Nanobody substitutions against a Chloroflexota cupin protein

The starting design was a 115-residue nanobody, modelled on a site made largely of loops in an (S)-ureidoglycine aminohydrolase cupin domain-containing protein from Chloroflexota. All structures and binding effects here were inferred by computation rather than observed.

Target: MSNQDGLIRSIDPHSAVLDSWPITERDILQGTPAASGKVLWQSDNQCLLNGVWSCTPGSFEFDFTWDETIYFINGRVEISDESGHSQIYNGGDYIHITKGTKTVWKVKQKILKVFYIRSDDPVVF

Starting design: QVQLQESGGGLVQAGGSLRLSCAASGSTISLYATTWYRQAPGKQREWVATMTTDGKLLYASSVEGRFTLSRDNAKNTVYLQMNSLKPEDTAVYYCNLRGGMAQYWGQGTQVTVSS

Computed backbone of the complex, before any changes:
């Protein structure tokens, strides 16, 4: 069976085993948020990718150096930006964060999301 | 905690070569993707090359064929061999390691290519 037979790929986000994707300690603001994730697919130039991500409660800063589209499967998070805008997102919410956005995430209930990233540079987890 | 030290920069004439080193301490470098970026005065930081965690090598079109990534696991170091250097390659070169949500940056090493 060739690698081309895997051109349709899937993950069950609810049961997938996710790898630890630690948050840089300097970026953590409160608690001990523990992030994990798994890439489903990534383009050959590494600039386009999608996958699953989860994070336990806590707060951290994240500077988006890429565009990211997110569908929240479950959980509750407050996301704010440098303009002072802040909004709470829950399971069922579908958002886009544009490259250059500097955010603070306050995870209130464990997050499970799927994401799609478009970047000008290779992205690696 | 992971720390990075770049070295190997300097002044070189056009057409010459330099080898940059990114040495890691506090963790095993092969657990991370290693990326070189560069930034010339007054310009935005530019992606140069990436070695993925599974060893795939990716290069910006402006450097492909001239720059080569390699890794020495015993020295916990990734190298950027830069050949056929041009004045346009003049910049501070930064090493970046990325694993999961974490990333680490070195201080940068200056490369100056004179004509």
């Amino acid at each position: 069976m060739s690698n081309q037979d895997g051109l349709i790929r899937s993950i069950d986000p609810h049961s997938a085993v996710l790898d630890s994707w630690p948050i840089t300690e300097r970026d953590i603001l409160q608690g001990t948020p523990a992030a994990s994730g798994k890439v489903l697919w990534q383009s050959d130039n590494q600039c386009l990718l999608n996958g699953v991500w989860s994070c336990t409660p806590g707060s951290f800063e994240f500077d988006f150096t890429w565009d990211e589209t997110i569908y929240f499967i479950n959980g509750r998070v407050e996301i704010s930006d440098e303009s002072g805008h802040s909004q709470i997102y829950n399971g069922g919410d579908y958002i886009h964060i544009t490259k250059g956005t500097k955010t603070v995430w306050k995870v209130k209930q464990k997050i499970l999301k799927v994401f799609y990233i478009r970047s000008d540079d290779p992205v690696v987890f | 905690q992971v720390q990075l030290q770049e070295s190997g920069g300097g002044l070189v004439q056009a057409g010459g070569s330099l080898r940059l080193s990114c040495a890691a301490s506090g963790s095993t470098i092969s657990l991370y993707a290693t990326t070189w970026y560069r930034q010339a005065p007054g310009k935005q930081r530019e992606w140069v090359a990436t070695m993925t965690t599974d060893g795939k090598l990716l290069y910006a079109s402006s450097v492909e064929g001239r720059f080569t990534l390699s890794r020495d696991n015993a020295k916990n170091t990734v190298y950027l061999q830069m050949n056929s250097l041009k004045p346009e390659d003049t910049a501070v070169y930064y090493c970046n390691l990325r694993g999961g949500m974490a990333q680490y940056w070195g201080q940068g090493t200056q490369v100056t290519v004179s004509s």

Numbering runs sequentially along each chain, not by an antibody scheme. In the binder's CDR3, Met101 lay against target Trp21, Ile23, Trp53 and Phe62, and both Met101 and Ala102 made backbone-to-backbone hydrogen bonds with target Pro22. Binder Ala33, Tyr37, Trp47, Thr50 and Leu58 together covered target Asp121, Pro122 and Val124. In CDR2, Thr52 and Leu58 met target Gln46, and Lys56 hydrogen-bonded to the backbone of target Asp44. Each binder mutant was compared with its parent, the best design up to that point.

G100H replaced a CDR3 glycine that grazed target Trp21, Pro22, Val124 and Phe125. The prediction was that, if tested, it would come out behind the parent. No reliable pose emerged. An imidazole ring may have been too large for the space between these two target segments.

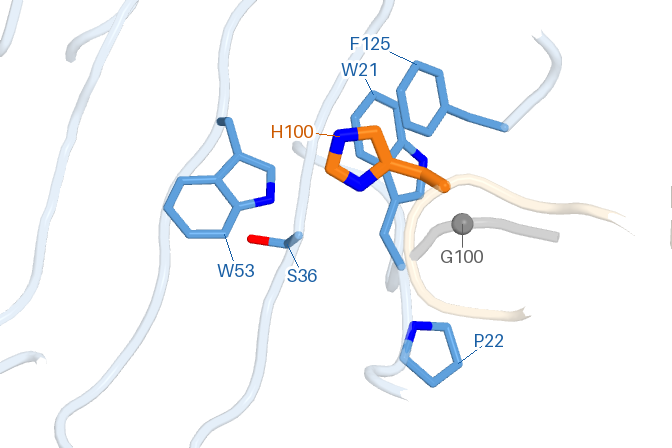
G100H laid onto the parent's pose, with the old residue gray, the new side chain orange and target residues, including Trp21, Pro22 and Phe125, blue. Here and below, any dashes link polar atoms that lie close in one sampled model; the discussion ignores those that don't recur across predictions.

A33W, T53Q, L58Y and A102G spanned all three CDRs. Ala33 had rested on target Val124, Thr53 had brushed Val124 and Phe125, Leu58 had covered Gln46 and Pro122, and Ala102 had bonded to Pro22. Judged against the parent, the set diminished predicted binding. The binder could not be placed with confidence, and either added bulk or a more flexible CDR3 could have been responsible.

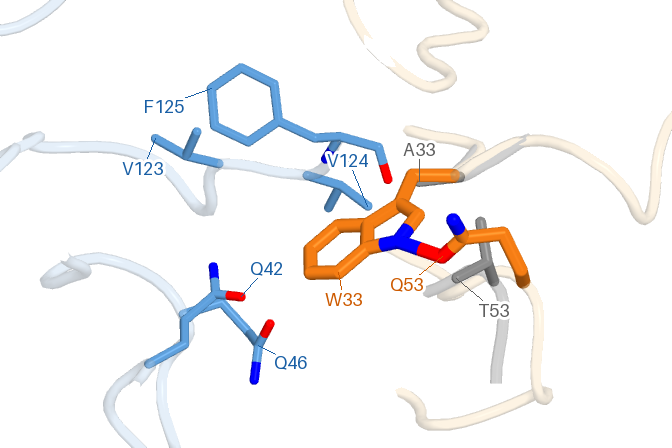
A33W and T53Q laid onto the parent's pose, with target Gln46, Val124 and Phe125.

Q103S shortened a CDR3 glutamine that made only faint contact with target Thr24. When introduced, it greatly improved modelled binding, and this mutant became the parent. The backbone of Ser103 now hydrogen-bonded to Thr24, suggesting that a smaller side chain let the main chain settle closer to the target.

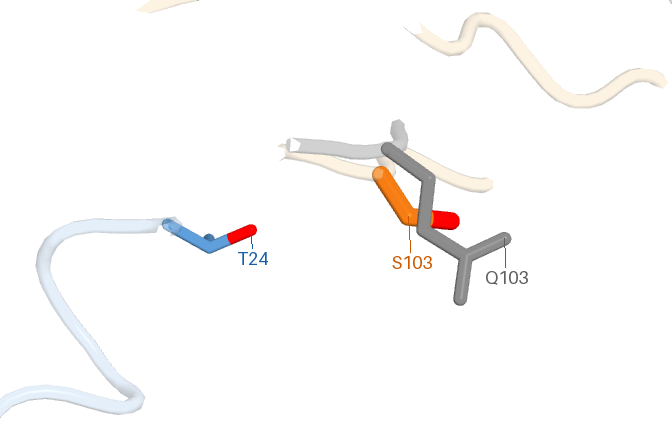
Q103S beside target Thr24.

L58F put an aromatic ring in CDR2, where leucine lay against target Gln46 and Pro122. Its computed grip was about the same as before, so the parent stayed. Phe58 kept both contacts, apparently doing the same hydrophobic job. Elsewhere, binder Tyr37 gained a hydrogen bond to target Asp121, while binder Arg98 lost its packing against Val124.

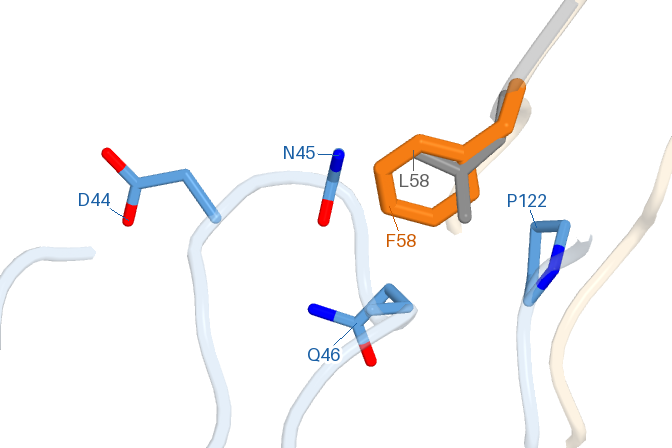
L58F with target Asp44, Asn45, Gln46 and Pro122.

G100S and S103I changed the glycine near target Trp21 and Pro22 and the serine bonded to target Thr24. As for this pair, the prediction was far looser binding. No dependable pose was found. Both substitutions added bulk where CDR3 ran close to the target, so either might have crowded it.

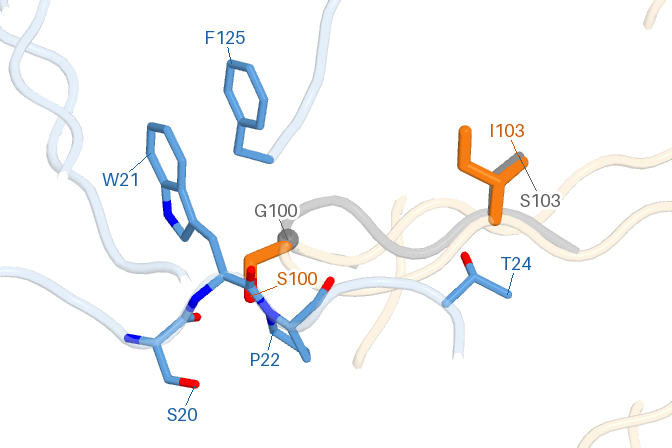
G100S and S103I laid onto the parent's pose, with target Trp21, Pro22 and Thr24.

T52V and M101F altered a CDR2 threonine that now only skimmed target Val124 and the methionine nestled among target Trp21, Ile23, Trp53, Phe60 and Phe62. In a test, this mutant would be expected to fall far behind the parent. Its placement was uncertain. A rigid ring may have fitted the pocket less well than flexible methionine, though the effect of T52V was not separated out.

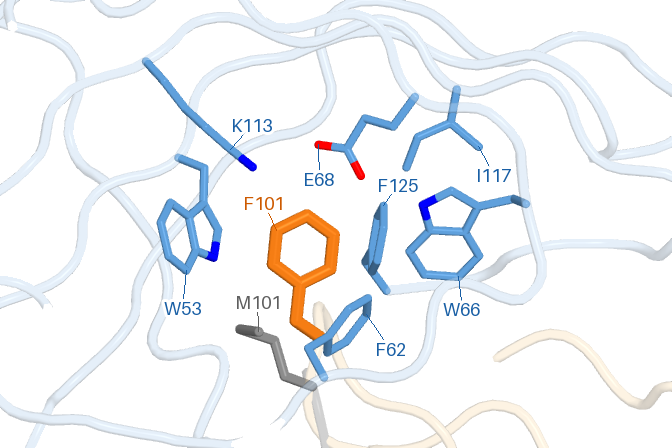
M101F with target residues including Trp53, Phe62 and Trp66.

R98W replaced the CDR3 arginine that leaned on target Val124. Relative to the parent, it sharply diminished computed binding and left no trustworthy pose. A broad indole probably could not lie where arginine's slender chain had, and losing the charge may also have mattered.

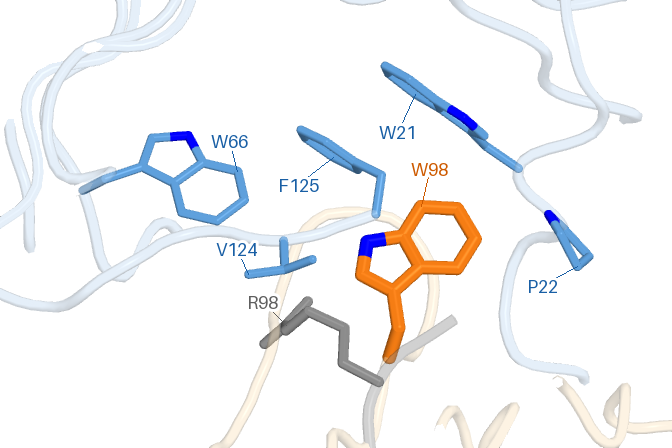
R98W with target Trp66, Val124 and Phe125.

R98Q, G99Y, A102R and S103Q reworked CDR3. Arg98 had touched target Val124, Gly99 had grazed Pro22 and Phe125, Ala102 had bonded to Pro22 and rested on Thr24, and Ser103 had bonded to Thr24. Introduced together, they severely impaired predicted binding, and the new contacts could not be assigned. Restoring Gln103 undid an earlier gain and probably explained some of the loss.

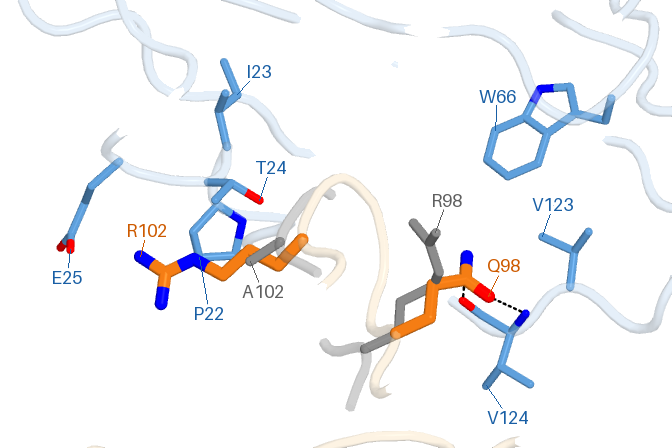
A102R and R98Q with target Pro22, Thr24, Glu25 and Val124.

R98K and G99Y changed the same arginine on target Val124 and glycine near target Pro22 and Phe125. The modelled grip was tighter than before, and both were carried forward. Lys98 kept the Val124 contact and the positive charge, while Tyr99 packed against Pro22. Aromatic rings pair well with proline, a plausible source of the gain, but neither substitution was tried alone.

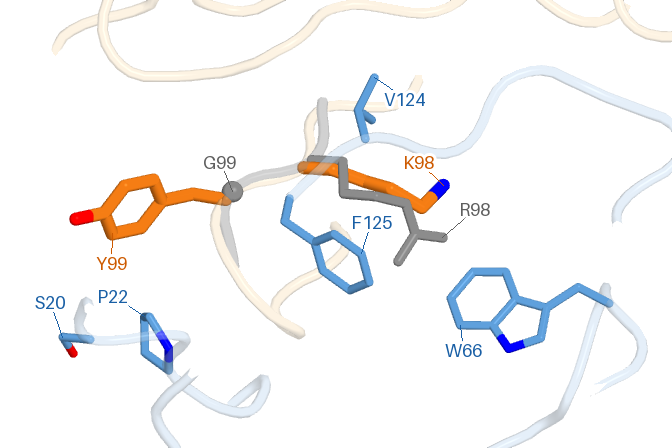
R98K and G99Y with target Pro22, Val124 and Phe125.

M101A trimmed the methionine that now contacted target Ile23, Trp53, Phe60 and Phe62 while its backbone bonded to Pro22. This mutant was predicted to bind far more loosely. It had no well-defined pose, presumably because a methyl group left the hydrophobic pocket mostly empty.

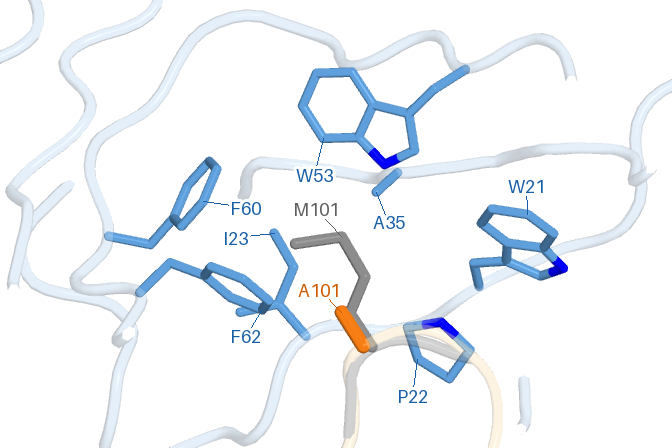
M101A laid onto the parent's pose, with target Ile23, Trp53, Phe60 and Phe62.

T52R and Y99T replaced the threonine at the edge of target Val124 and the tyrosine on target Pro22. If tested, the pair would be expected to trail the parent by a wide margin. No reliable contacts emerged. Removing the ring from Pro22, or forcing a long charged chain beside Val124, could have accounted for this.

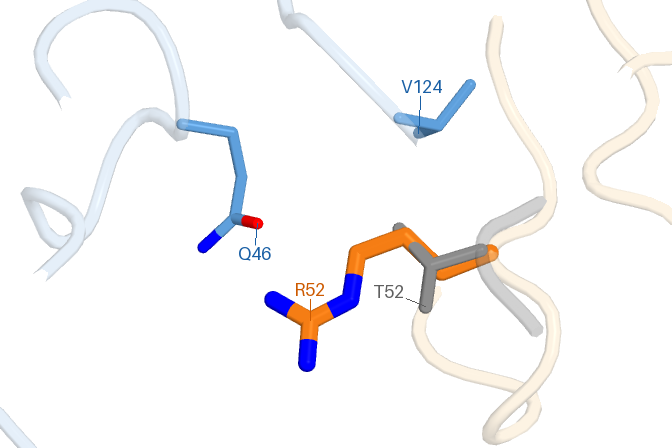
T52R laid onto the parent's pose, with target Gln46 and Val124.

K56S, L58H, Y99R and G100D came together. Lys56 had bonded to target Asp44, Leu58 had covered Gln46 and Pro122, Tyr99 had lain on Pro22, and Gly100 had sat lightly between the target loops. Against the parent, predicted binding was greatly diminished, with no settled pose. Putting polar or charged groups against largely nonpolar surfaces was a likely cost, though no single substitution could be blamed.

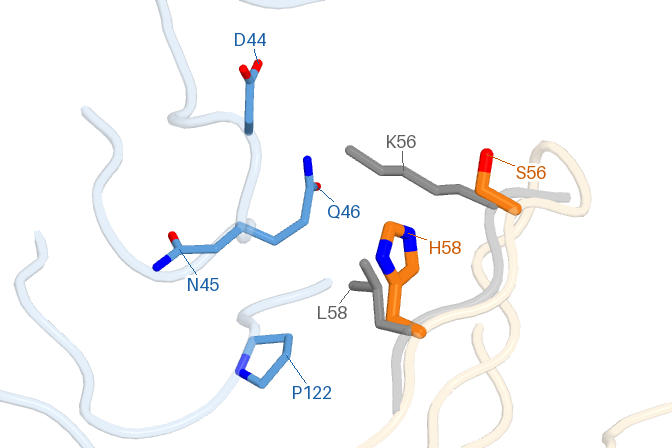
L58H and K56S laid onto the parent's pose, with target Asp44, Gln46 and Pro122.

I29V shortened a CDR1 residue with no consistent target contact. Its introduction had essentially no effect on computed binding, and it was not kept. Val29 made no lasting contact either, which probably explained the indifference.

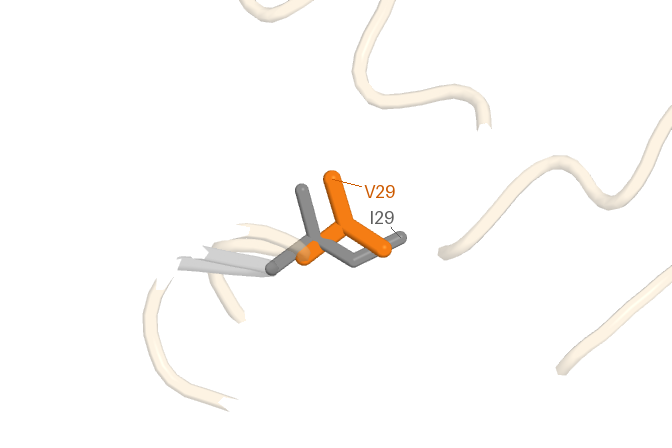
I29V, with no target residue near enough to be drawn.

K56N and G100F changed the lysine bonded to the backbone of target Asp44 and the glycine bordering target Trp21, Pro22, Val124 and Phe125. The predicted grip was far looser than before, and the pose was unresolved. Crowding at position 100 would fit the earlier mutants there, although the shorter Asn56 might also have failed to reach Asp44.

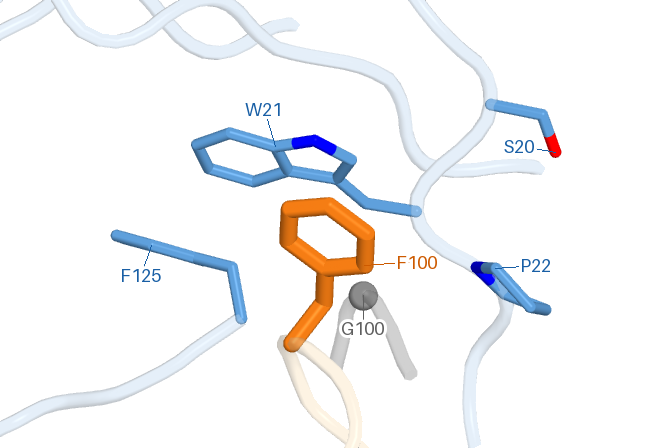
G100F with target Ser20, Trp21, Pro22 and Phe125.

L58I and S103L altered the leucine on target Gln46 and Pro122 and the serine bonded to target Thr24. For this pair, modelled binding was far looser. Yet Ile58 kept both contacts and Leu103 kept the backbone hydrogen bond, so the contacts did not explain the loss.

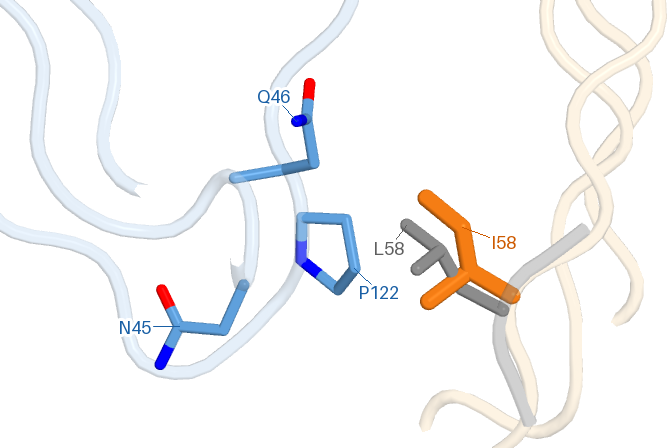
L58I with target Asn45, Gln46 and Pro122.

T53I put a more hydrophobic side chain at a CDR2 position that just reached target Phe125. In a test it would be expected to come out about level with the parent, which was retained. Ile53 still only brushed Phe125, so it probably buried little extra surface.

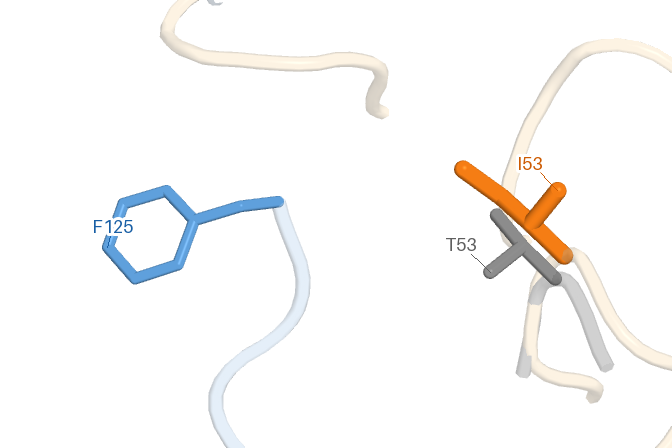
T53I beside target Phe125.

A33Y enlarged the CDR1 alanine resting on target Val124. Judged against the parent, it diminished predicted binding. Tyr33 packed against Val124 and Phe125 and hydrogen-bonded to the Phe125 backbone, but binder Lys56 lost its bond to target Asp44 and binder Leu58 came off Pro122. The ring seemed to gain its local contacts by displacing CDR2.

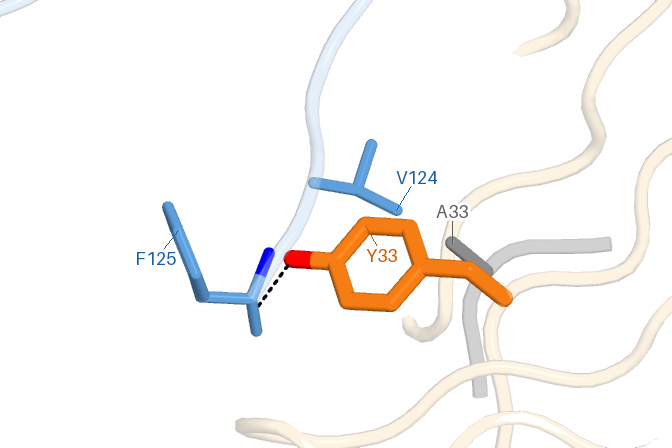
A33Y with target Val124 and Phe125.

A33V, K56I, L58D and Y104L were combined. Ala33 had met target Val124, Lys56 had bonded to Asp44, Leu58 had covered Gln46 and Pro122, and Tyr104 in CDR3 had lain on Thr24 while hydrogen-bonding to Glu25. Once introduced, they severely impaired computed binding, and no credible pose remained. Ile56 and Leu104 could not form side-chain hydrogen bonds, and Asp58 put a charge at a packing position, so several losses may have added up.

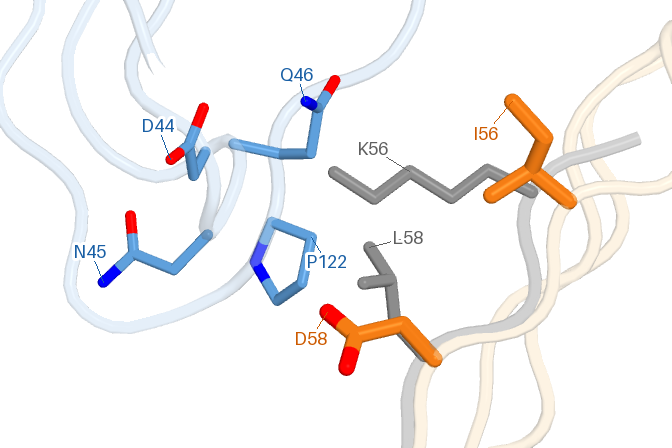
L58D and K56I laid onto the parent's pose, with target Asp44, Gln46 and Pro122.

T28A, L31K, T34S and T53R changed three CDR1 residues without lasting target contacts and the CDR2 threonine that skimmed target Phe125. The predicted grip was tighter than before, and all four were kept. The CDR1 residues still made no steady contact and Arg53 only grazed Phe125, so the contacts offered no explanation and no one substitution could be credited.

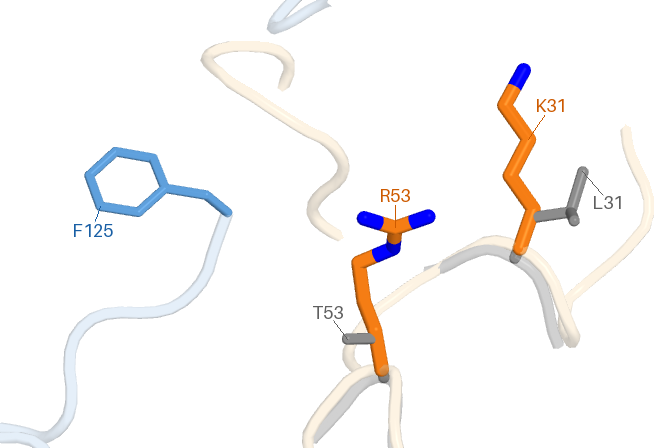
T53R and L31K with target Phe125.

That mutant was the best design overall, carrying T28A, L31K, T34S, T53R, R98K, G99Y and Q103S. It was predicted to bind far better than the starting design, with a confidently modelled interface.

Final design: QVQLQESGGGLVQAGGSLRLSCAASGSAISKYASTWYRQAPGKQREWVATMTRDGKLLYASSVEGRFTLSRDNAKNTVYLQMNSLKPEDTAVYYCNLKYGMASYWGQGTQVTVSS

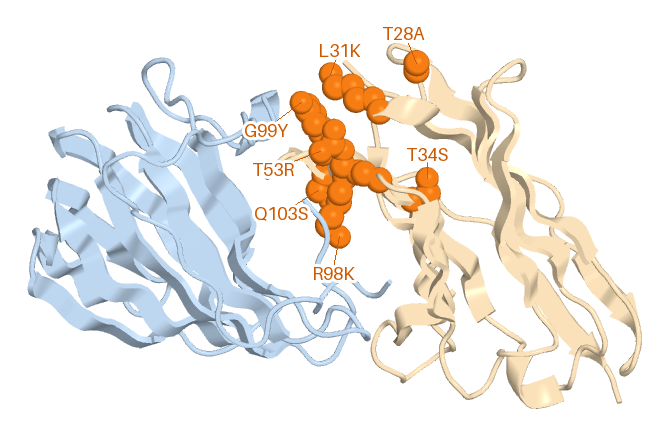
The whole final complex, with the target pale blue, the binder pale orange and side chains that differ from the start as orange spheres.

For this target, the predictions favored a CDR3 lying closely along target Pro22 to Glu25, held by backbone hydrogen bonds from binder residues 101 to 103. They favored flexible, hydrophobic Met101 in the pocket formed by target Ile23, Trp53, Phe60 and Phe62, with glycine at binder position 100 and a small serine at 103. Binder Lys98 and Tyr99 were favored as a pair, placing a slender chain on target Val124 and a ring on Pro22. Binder Tyr104 supplied a ring and a hydroxyl for target Thr24 and Glu25, though it was never changed alone.

Outside CDR3, the favored binder kept small Ala33 on target Val124, Trp47 on Asp121 and Pro122, and long Lys56 reaching the Asp44 backbone. Leucine or phenylalanine served about equally at position 58, against target Gln46 and Pro122. Single substitutions argued against histidine at binder position 100, alanine at 101, tryptophan at 98 and tyrosine at 33. Combined mutants suggested, less firmly, avoiding any side chain at 100, large aliphatic residues at 103 and strongly polar ones at 58. Added contacts were not favored when they came at the expense of those already holding CDR2 to the target.